Shaping a nanobody against the cell cycle regulator GcrA

The target was a putative GcrA cell cycle regulator from Alphaproteobacteria. The site on it consisted mainly of loops, where aliphatic, aromatic and proline side chains lay among charged residues. Structures and outcomes were computed, so every effect on binding should be read as a prediction.

Target sequence: MSWTEERIGKLRELWGQGMSASEIAELLGNVTRNAVIGKAHRLGLSGRPSPIKKKPTRGATILSLTERMCKWPVGDPKHPDFHFCGKPALPGMPYCAEHAALAYQPAKKREEERKFSVA

Starting nanobody sequence: QVQLVESGGGLVQAGGSLRLSCAASGYTSSINIMGWFRQAPGKEREGVAAMYLASDATLYADSVKGRFTISRDKGKNTVYLQMDSLKPEDTATYYCAALRRISYYELSFHWGQGTQVTVSS

Here is the predicted structure of the unmutated complex.
């Protein structure tokens, strides 16, 4: 399966949140863990010097999530370390600005237009 | 297409107990987390307790720790909330919630219709 712009954008986001390459491969589908690692390296996400981990925004648990928080998932909901982004969501949207851009990318609209079939 | 049906709400005196139950039906195979939220009039909805169905790990809001216990029937998508030592502040509509993964970046929250819990002083 090729690396579309949508899949690359998702990789950037998940990698930036600290999700493992194995989990990213499972979420993206049709790619191996090693393919994810290789693509991240080609995109410069892992860096060539020692990785310097930035502390991400603390997430929200399922219990602490409010209507005004970004509900973008981080991690595997089967595991207790699962959480949500938790940044302020845009008015009337389930996501913050960064995750809204990923969720509503033009590539998603282009695919619907190309394969347009009223469901 | 997940349906959540709550039961067990009612009126109880402070210090009393209630047990809520929530049964999930429909497309339940991808439900990963079930739990309870509550909303009092004029307040935002707040999380009360949750359980990760794969591991049985639990979470509780600080305001209910030691008084409420979430549990479930093994092998079923039914969760319970045992509420002991109830206080008037626990008065709210209690909603069952289920979280399932729909796709790559999309999760779905499913909500029951709610059951009223009223704790009189």
């Amino acid at each position: 399966m090729s690396w579309t712009e949508e899949r690359i954008g998702k990789l950037r986001e998940l990698w930036g949140q600290g999700m493992s390459a194995s989990e990213i491969a499972e979420l993206l589908g049709n790619v191996t863990r090693n393919a994810v690692i290789g693509k991240a390296h080609r995109l410069g996400l892992s860096g060539r010097p020692s990785p310097i981990k930035k502390k991400p925004t603390r997430g929200a648990t399922i219990l602490s999530l409010t209507e005004r928080m970004c509900k973008w998932p981080v991690g595997d909901p089967k595991h207790p370390d699962f959480h949500f982004c938790g940044k302020p969501a845009l008015p009337g949207m389930p996501y913050c600005a960064e995750h809204a851009a990923l969720a509503y990318q033009p590539a998603k609209k282009r695919e619907e237009e190309r394969k347009f079939s009223v469901a | 297409q997940v349906q959540l049906v709550e039961s067990g709400g009612g009126l109880v005196q402070a210090g009393g107990s209630l047990r809520l139950s929530c049964a999930a039906s429909g497309y339940t195979s991808s439900i990963n987390i079930m739990g309870w939220f509550r909303q009092a009039p004029g307040k935002e909805r707040e999380g009360v307790a949750a359980m990760y169905l794969a591991s049985d790990a639990t979470l509780y809001a600080d305001s209910v720790k030691g008084r409420f216990t979430i549990s479930r029937d093994k092998g079923k998508n039914t969760v319970y909330l045992q509420m002991d030592s109830l206080k008037p502040e626990d008065t709210a509509t209690y909603y069952c919630a289920a979280l399932r993964r729909i796709s790559y970046y999309e999760l779905s929250f499913h909500w029951g219709q709610g059951t009223q819990v009223t704790v009189s002083s």

Numbering ran sequentially along each chain, without an antibody scheme. In the starting model, the nanobody's CDR1 and CDR3 loops met target I62 and F82, CDR2 lay along target K78 to P80, and framework G47 made a backbone hydrogen bond with target L63. Each step introduced substitutions into the nanobody and was compared with the template, the best design up to that point.

Step 1 combined I33->L in CDR1 with L99->G and F109->Y in CDR3, giving a poorer predicted binder. All three original side chains had touched target I62, and between them they also covered target F82 and F84. The variant could not be placed reliably. Glycine removed a whole hydrophobic side chain from this cluster, a plausible cost, although the three effects could not be separated.

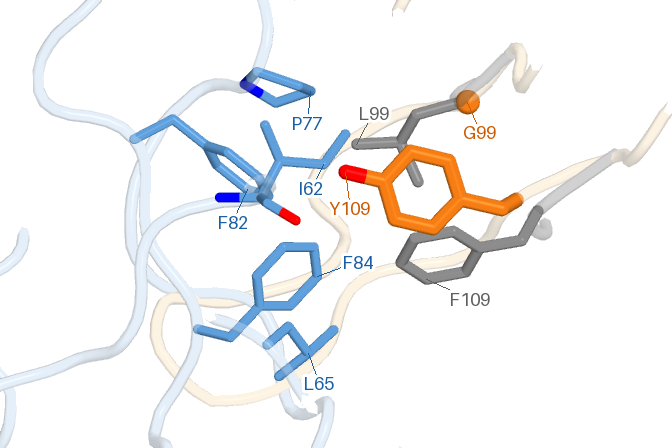
F109->Y and L99->G are overlaid on the earlier pose near target I62, F82 and F84, with old side chains gray, new ones orange and target residues blue. Throughout, dashed lines are the polar contacts of just the one model drawn; the discussion ignores those that don't recur across predictions.

Step 2 introduced N32->V in CDR1, L59->F in CDR2, and Y104->R and Y105->W in CDR3. The predicted effect was negative. The original residues had rested against target P77, L63, K10 and W72, respectively, and the variant had no dependable pose. Arginine near a lysine might have been repelled, or the larger rings might have fitted poorly.

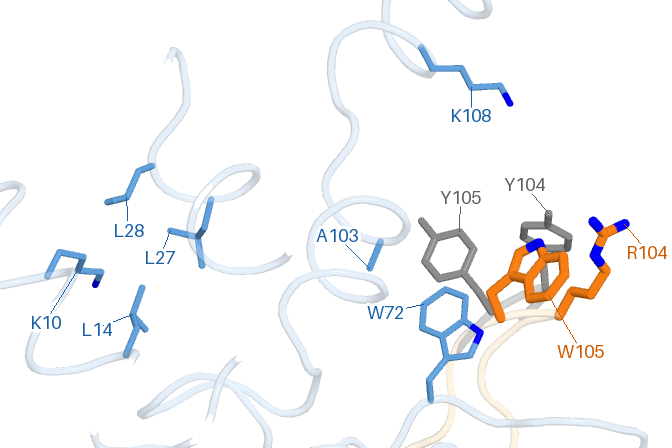
Y105->W and Y104->R are shown with target K10, L27 and W72.

Step 3 paired Y52->F in CDR2 with Y105->I, and was expected to enhance affinity. F52 kept the tyrosine's contacts with target H79 and P80 and added F82, a nonpolar neighbor suited to a ring without a hydroxyl. I105 still met target W72, reached A103 as well, and formed a backbone hydrogen bond to Y95. These gains apparently outweighed a lost contact between binder L99 and target F84. The variant became the template.

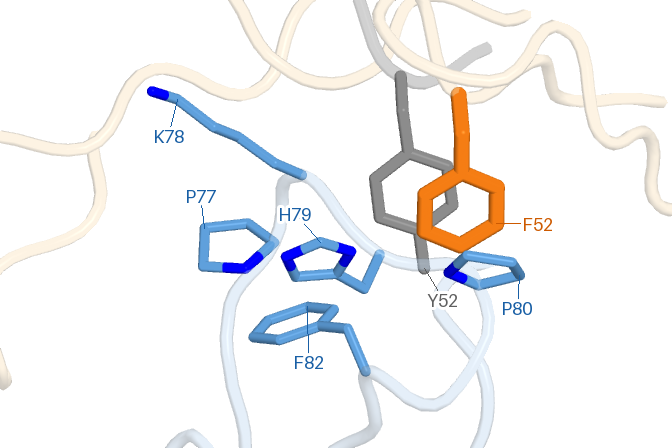
Y52->F is shown with target H79, P80 and F82.

In step 4, S29->D and N32->D in CDR1, together with S103->R in CDR3, produced a better predicted binder. D32 stayed against target P77, and its negative charge added a salt bridge to target K78, the likeliest source of the gain. Position 29 made no stable contact before or after, and position 103 only grazed target E26. Binder I105 gained target P73, while binder L107 lost F82 and binder F109 lost I62. All three substitutions were carried forward.

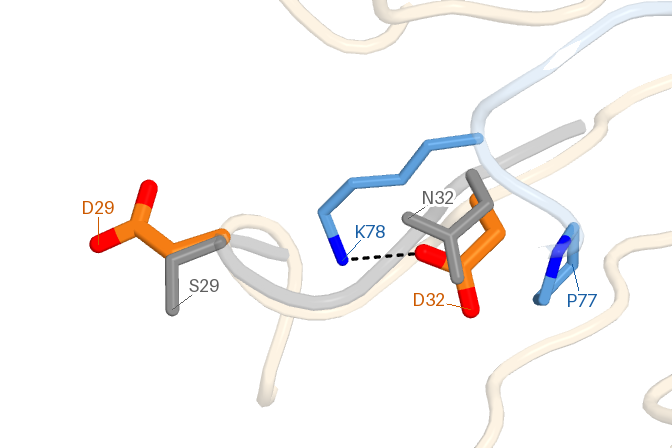
N32->D and S29->D are shown with target P77 and K78.

Step 5 tested I33->D with the CDR2 substitutions S55->N and L59->F. The result was expected to be a much weaker binder. I33 had lain against target I62 and F82, L59 against target L63, and S55 at the fringe of the interface. No reliable complex emerged, but a carboxylate among nonpolar side chains would generally be costly because it must shed water without finding a partner.

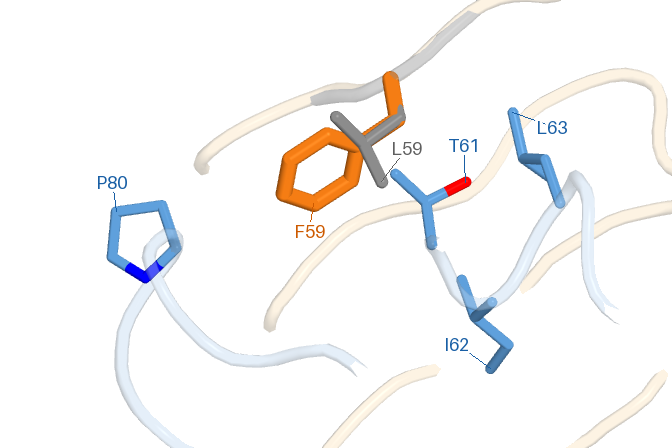
L59->F is overlaid on the earlier pose near target T61, I62 and L63.

For step 6, which made F52->M, L59->F and the CDR3 substitution S108->L, the predicted effect was strongly negative. The flat ring of F52 had lain against target P77, H79 and P80, and flexible methionine may have been a poor replacement. S108 had no lasting contact to lose. As in the earlier variants carrying F59, the pose was uncertain, though that substitution was never tested alone.

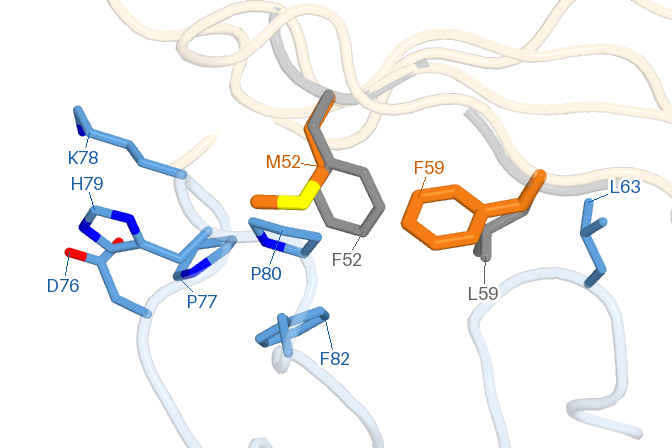
F52->M and L59->F are overlaid on the earlier pose near target L63, P77, H79 and P80.

Step 7 combined I33->F and S55->T, and was expected to reduce affinity sharply. The model gave no trustworthy placement. Since S55 had only brushed target K78 and P80, suspicion fell more on position 33, where a rigid ring may not have fitted beside target I62 and F82.

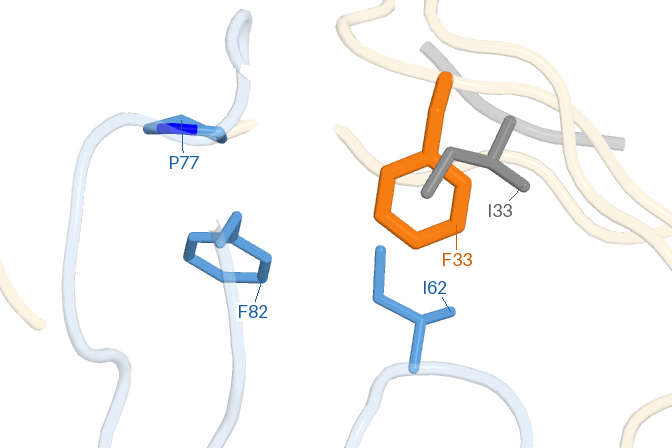
I33->F is shown with target I62, P77 and F82.

Step 8 brought together S55->P, L99->G, R103->Q and Y104->H, yielding a far poorer predicted binder. Glycine again removed the leucine that met target I62, and histidine replaced a tyrosine that by then lay along target S22, E23 and E26. Positions 55 and 103 had been marginal, though proline could have distorted CDR2. Without a credible pose, the cause remained open.

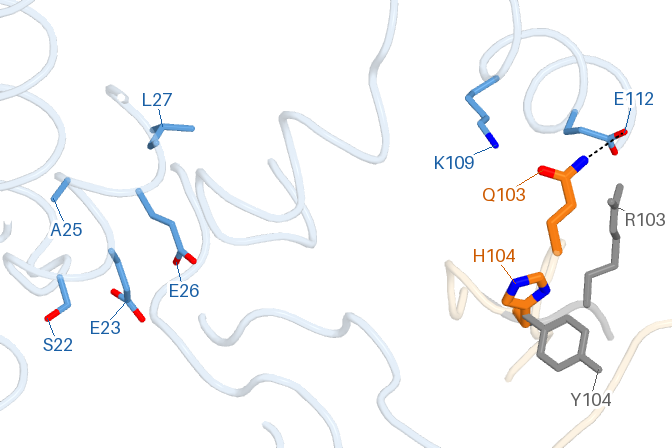
Y104->H and R103->Q are shown with target S22, E23 and E26.

Step 9 made two CDR3 substitutions, L107->V and F109->Y. The predicted effect was strongly negative. The shorter V107 retained target F84 but lost P73, while Y109 touched F84 as phenylalanine had and found no partner for its hydroxyl. Binder Y104 also lost target S22. These modest losses did not fully explain so large a decline.

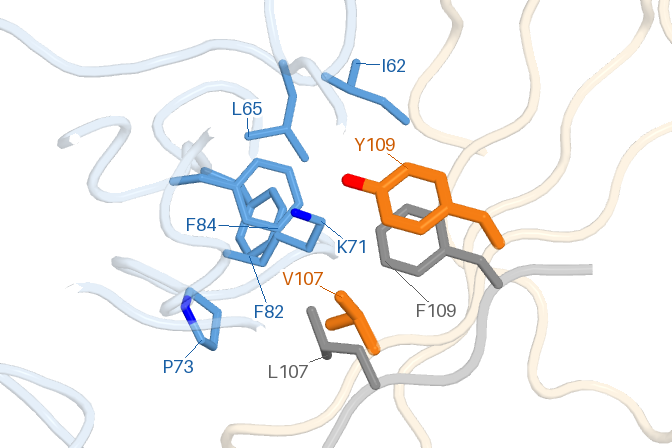
L107->V and F109->Y are shown with target I62, P73, F82 and F84.

In step 10, D32->N, R103->S, I105->Y and S108->T were expected to reduce affinity. The first three restored starting residues. N32 lost the salt bridge to target K78, and Y105 touched only target W72, whereas isoleucine had also reached L27, P73 and A103. Neither S103 nor T108 held a stable contact. Other contacts came and went, but the result was consistent with D32 and I105 having been useful.

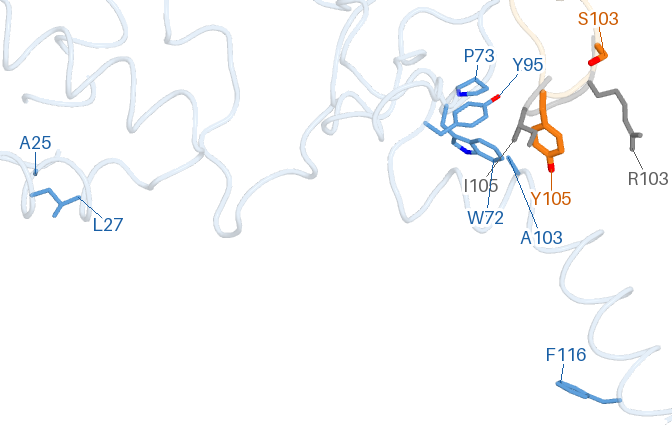
I105->Y and R103->S are shown with target L27, W72, P73 and A103.

Step 11 combined I33->A, S55->E, L107->V and F109->Y, and the variant was expected to be a stronger binder. A33 gave up the isoleucine's packing and only skimmed target I62 and P77, while E55 made no stable contact. V107 now met target P73, P77, F82 and F84, where leucine had met just P73 and F84. Y109 kept target F84, added L65, and hydrogen bonded to the backbone of I62. Binder D32 lay closer against target K78, though also near the like charge of D76.

The same CDR3 pair had fared badly on the same template in step 9, so the difference lay in A33, E55 or both. One reading was that the smaller alanine let CDR3 settle more closely against the target. This variant became the template with all four substitutions.

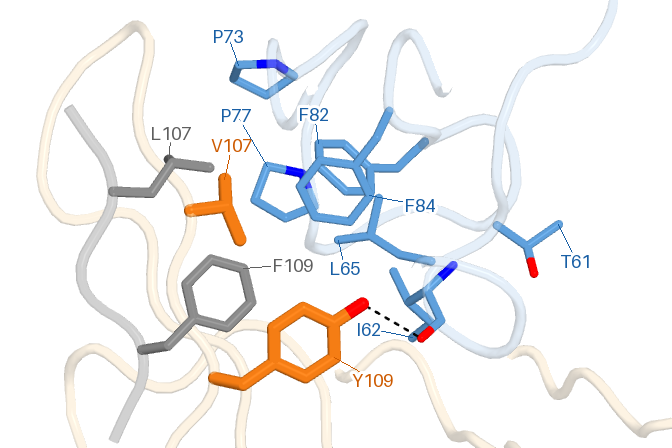
L107->V and F109->Y are shown with target I62, L65, P73, P77, F82 and F84.

Step 12 introduced L59->M and Y104->F, making a much poorer predicted binder. M59 added target I62 to the leucine's contacts with T61 and L63. F104 left target E23 and formed a backbone hydrogen bond to Y95. The whole pose shifted, and binder D32 lost its packing against target P77 and K78. The new contacts apparently did not compensate for that rearrangement.

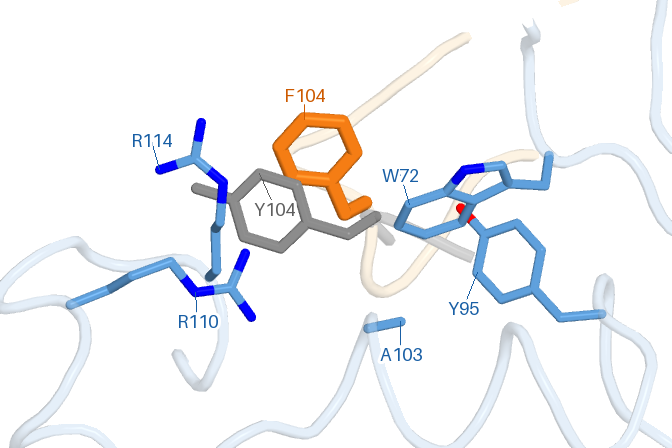
Y104->F is shown near target W72, Y95 and A103, with the earlier binder overlaid on the variant's pose.

Step 13 made A33->W with E106->Y and Y109->V in CDR3. A large drop in affinity was predicted. Valine could not supply the tyrosine hydroxyl that probably bonded to the backbone of target I62, and it offered less surface to target L65 and F84. Tryptophan may have crowded position 33, while E106 had only grazed target P73 and Y95. The pose was too uncertain to check these ideas.

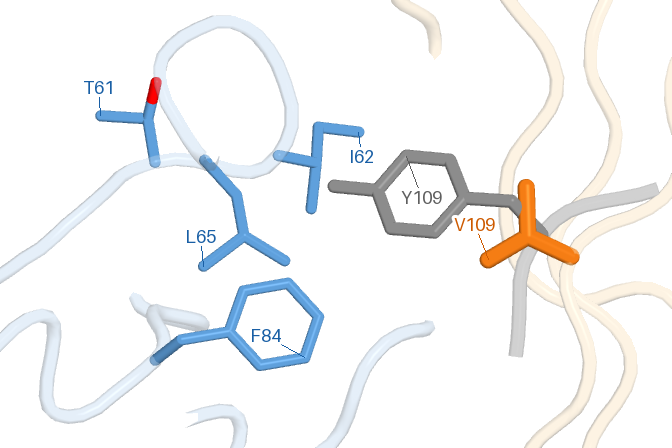
Y109->V is overlaid on the earlier pose near target I62, L65 and F84.

In step 14, A33->F, F52->L and E106->F were expected to give a far weaker binder. Leucine replaced a ring that had spanned target I62, K78, H79 and P80, and aromatic residues took over two positions that had made only light contact. No convincing complex was found, as with every other variant carrying a ring at position 33.

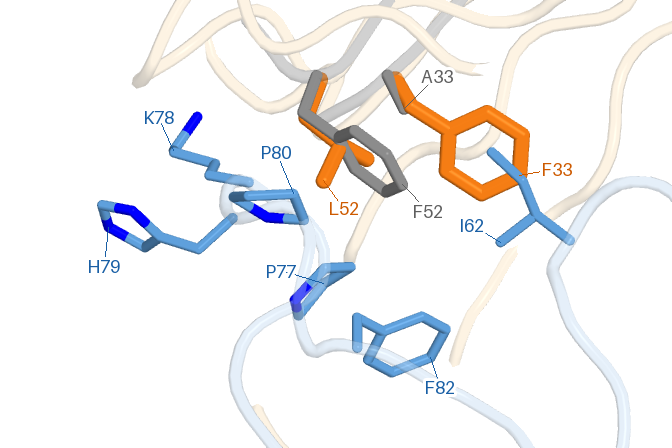
F52->L and A33->F are overlaid on the earlier pose near target I62, H79, P80 and F82.

Step 15 combined I31->A and D32->Y in CDR1 with Y104->K, and its predicted effect was strongly negative. Tyrosine could not reproduce the salt bridge from D32 to target K78. I31 had bonded to the same lysine through its backbone, which alanine could in principle still do. Lysine at 104 might have complemented target E23, but the variant lacked a reliable pose in which to show it.

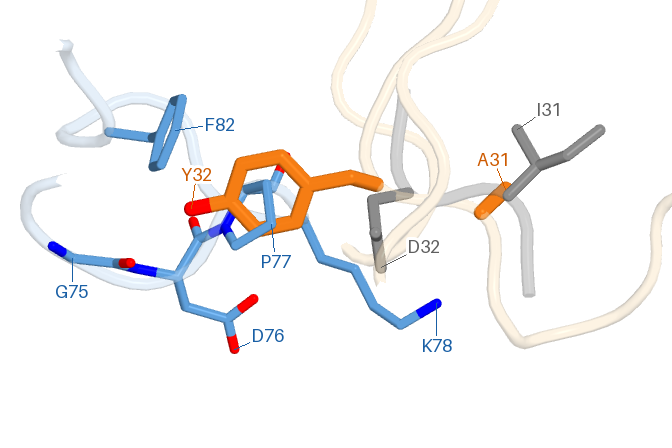
D32->Y and I31->A are overlaid on the earlier pose near target D76, P77 and K78.

Step 16 introduced L59->P, L99->V, Y104->F and V107->E, which were expected to reduce affinity greatly. No dependable structure resulted. Glutamate put a charge where valine had nestled among target P73, P77, F82 and F84, a probable penalty. The other substitutions disturbed residues that met target L63, I62 and E23, respectively, and could also have contributed.

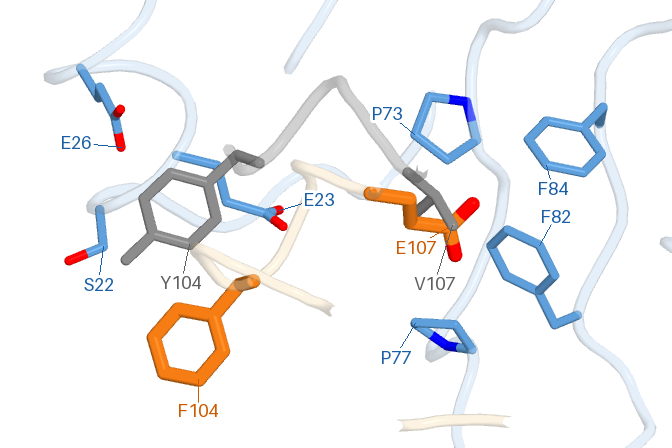
V107->E and Y104->F are overlaid on the earlier pose near target E23, P73, F82 and F84.

The best design was therefore the template from step 11, a far better predicted binder than the starting nanobody, with an interface modeled at moderate confidence. It carried S29->D, N32->D, I33->A, Y52->F, S55->E, S103->R, Y105->I, L107->V and F109->Y.

Final nanobody sequence: QVQLVESGGGLVQAGGSLRLSCAASGYTDSIDAMGWFRQAPGKEREGVAAMFLAEDATLYADSVKGRFTISRDKGKNTVYLQMDSLKPEDTATYYCAALRRIRYIEVSYHWGQGTQVTVSS

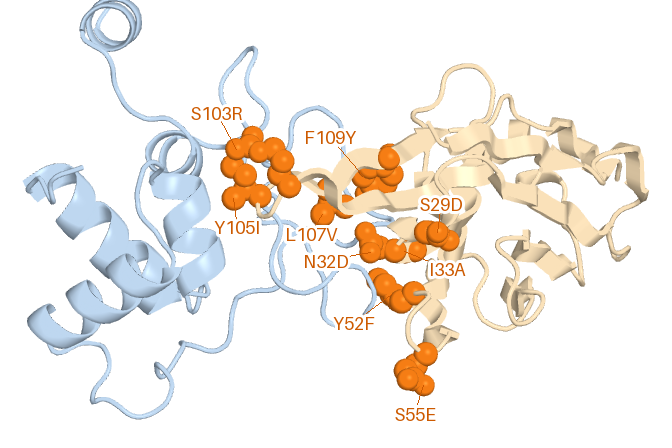
The whole final complex is shown with the target pale blue, the binder pale orange, and side chains that differ from the start as orange spheres.

Overall, the predictions favored well-fitted nonpolar side chains supported by a few polar bonds. These included phenylalanine at binder position 52 against target H79 and P80, isoleucine at 105 against target L27, W72 and A103, and leucines at 59 and 99 against target L63 and I62. Aspartate at 32 supplied a counter-charge for target K78, and the unchanged G47 and R101 bonded to the target backbone. Valine at 107 and tyrosine at 109 covered the patch around target F84, but were favored only in the company of A33 and E55.

The predictions disfavored variants with a ring or charge at 33, a charge at 107, a smaller residue at 99, or a replacement for F52, L59 or Y104. Because substitutions always came in groups, these were patterns rather than isolated effects. For this target, the models favored complementary shape over added bulk, with charge placed where it had a partner.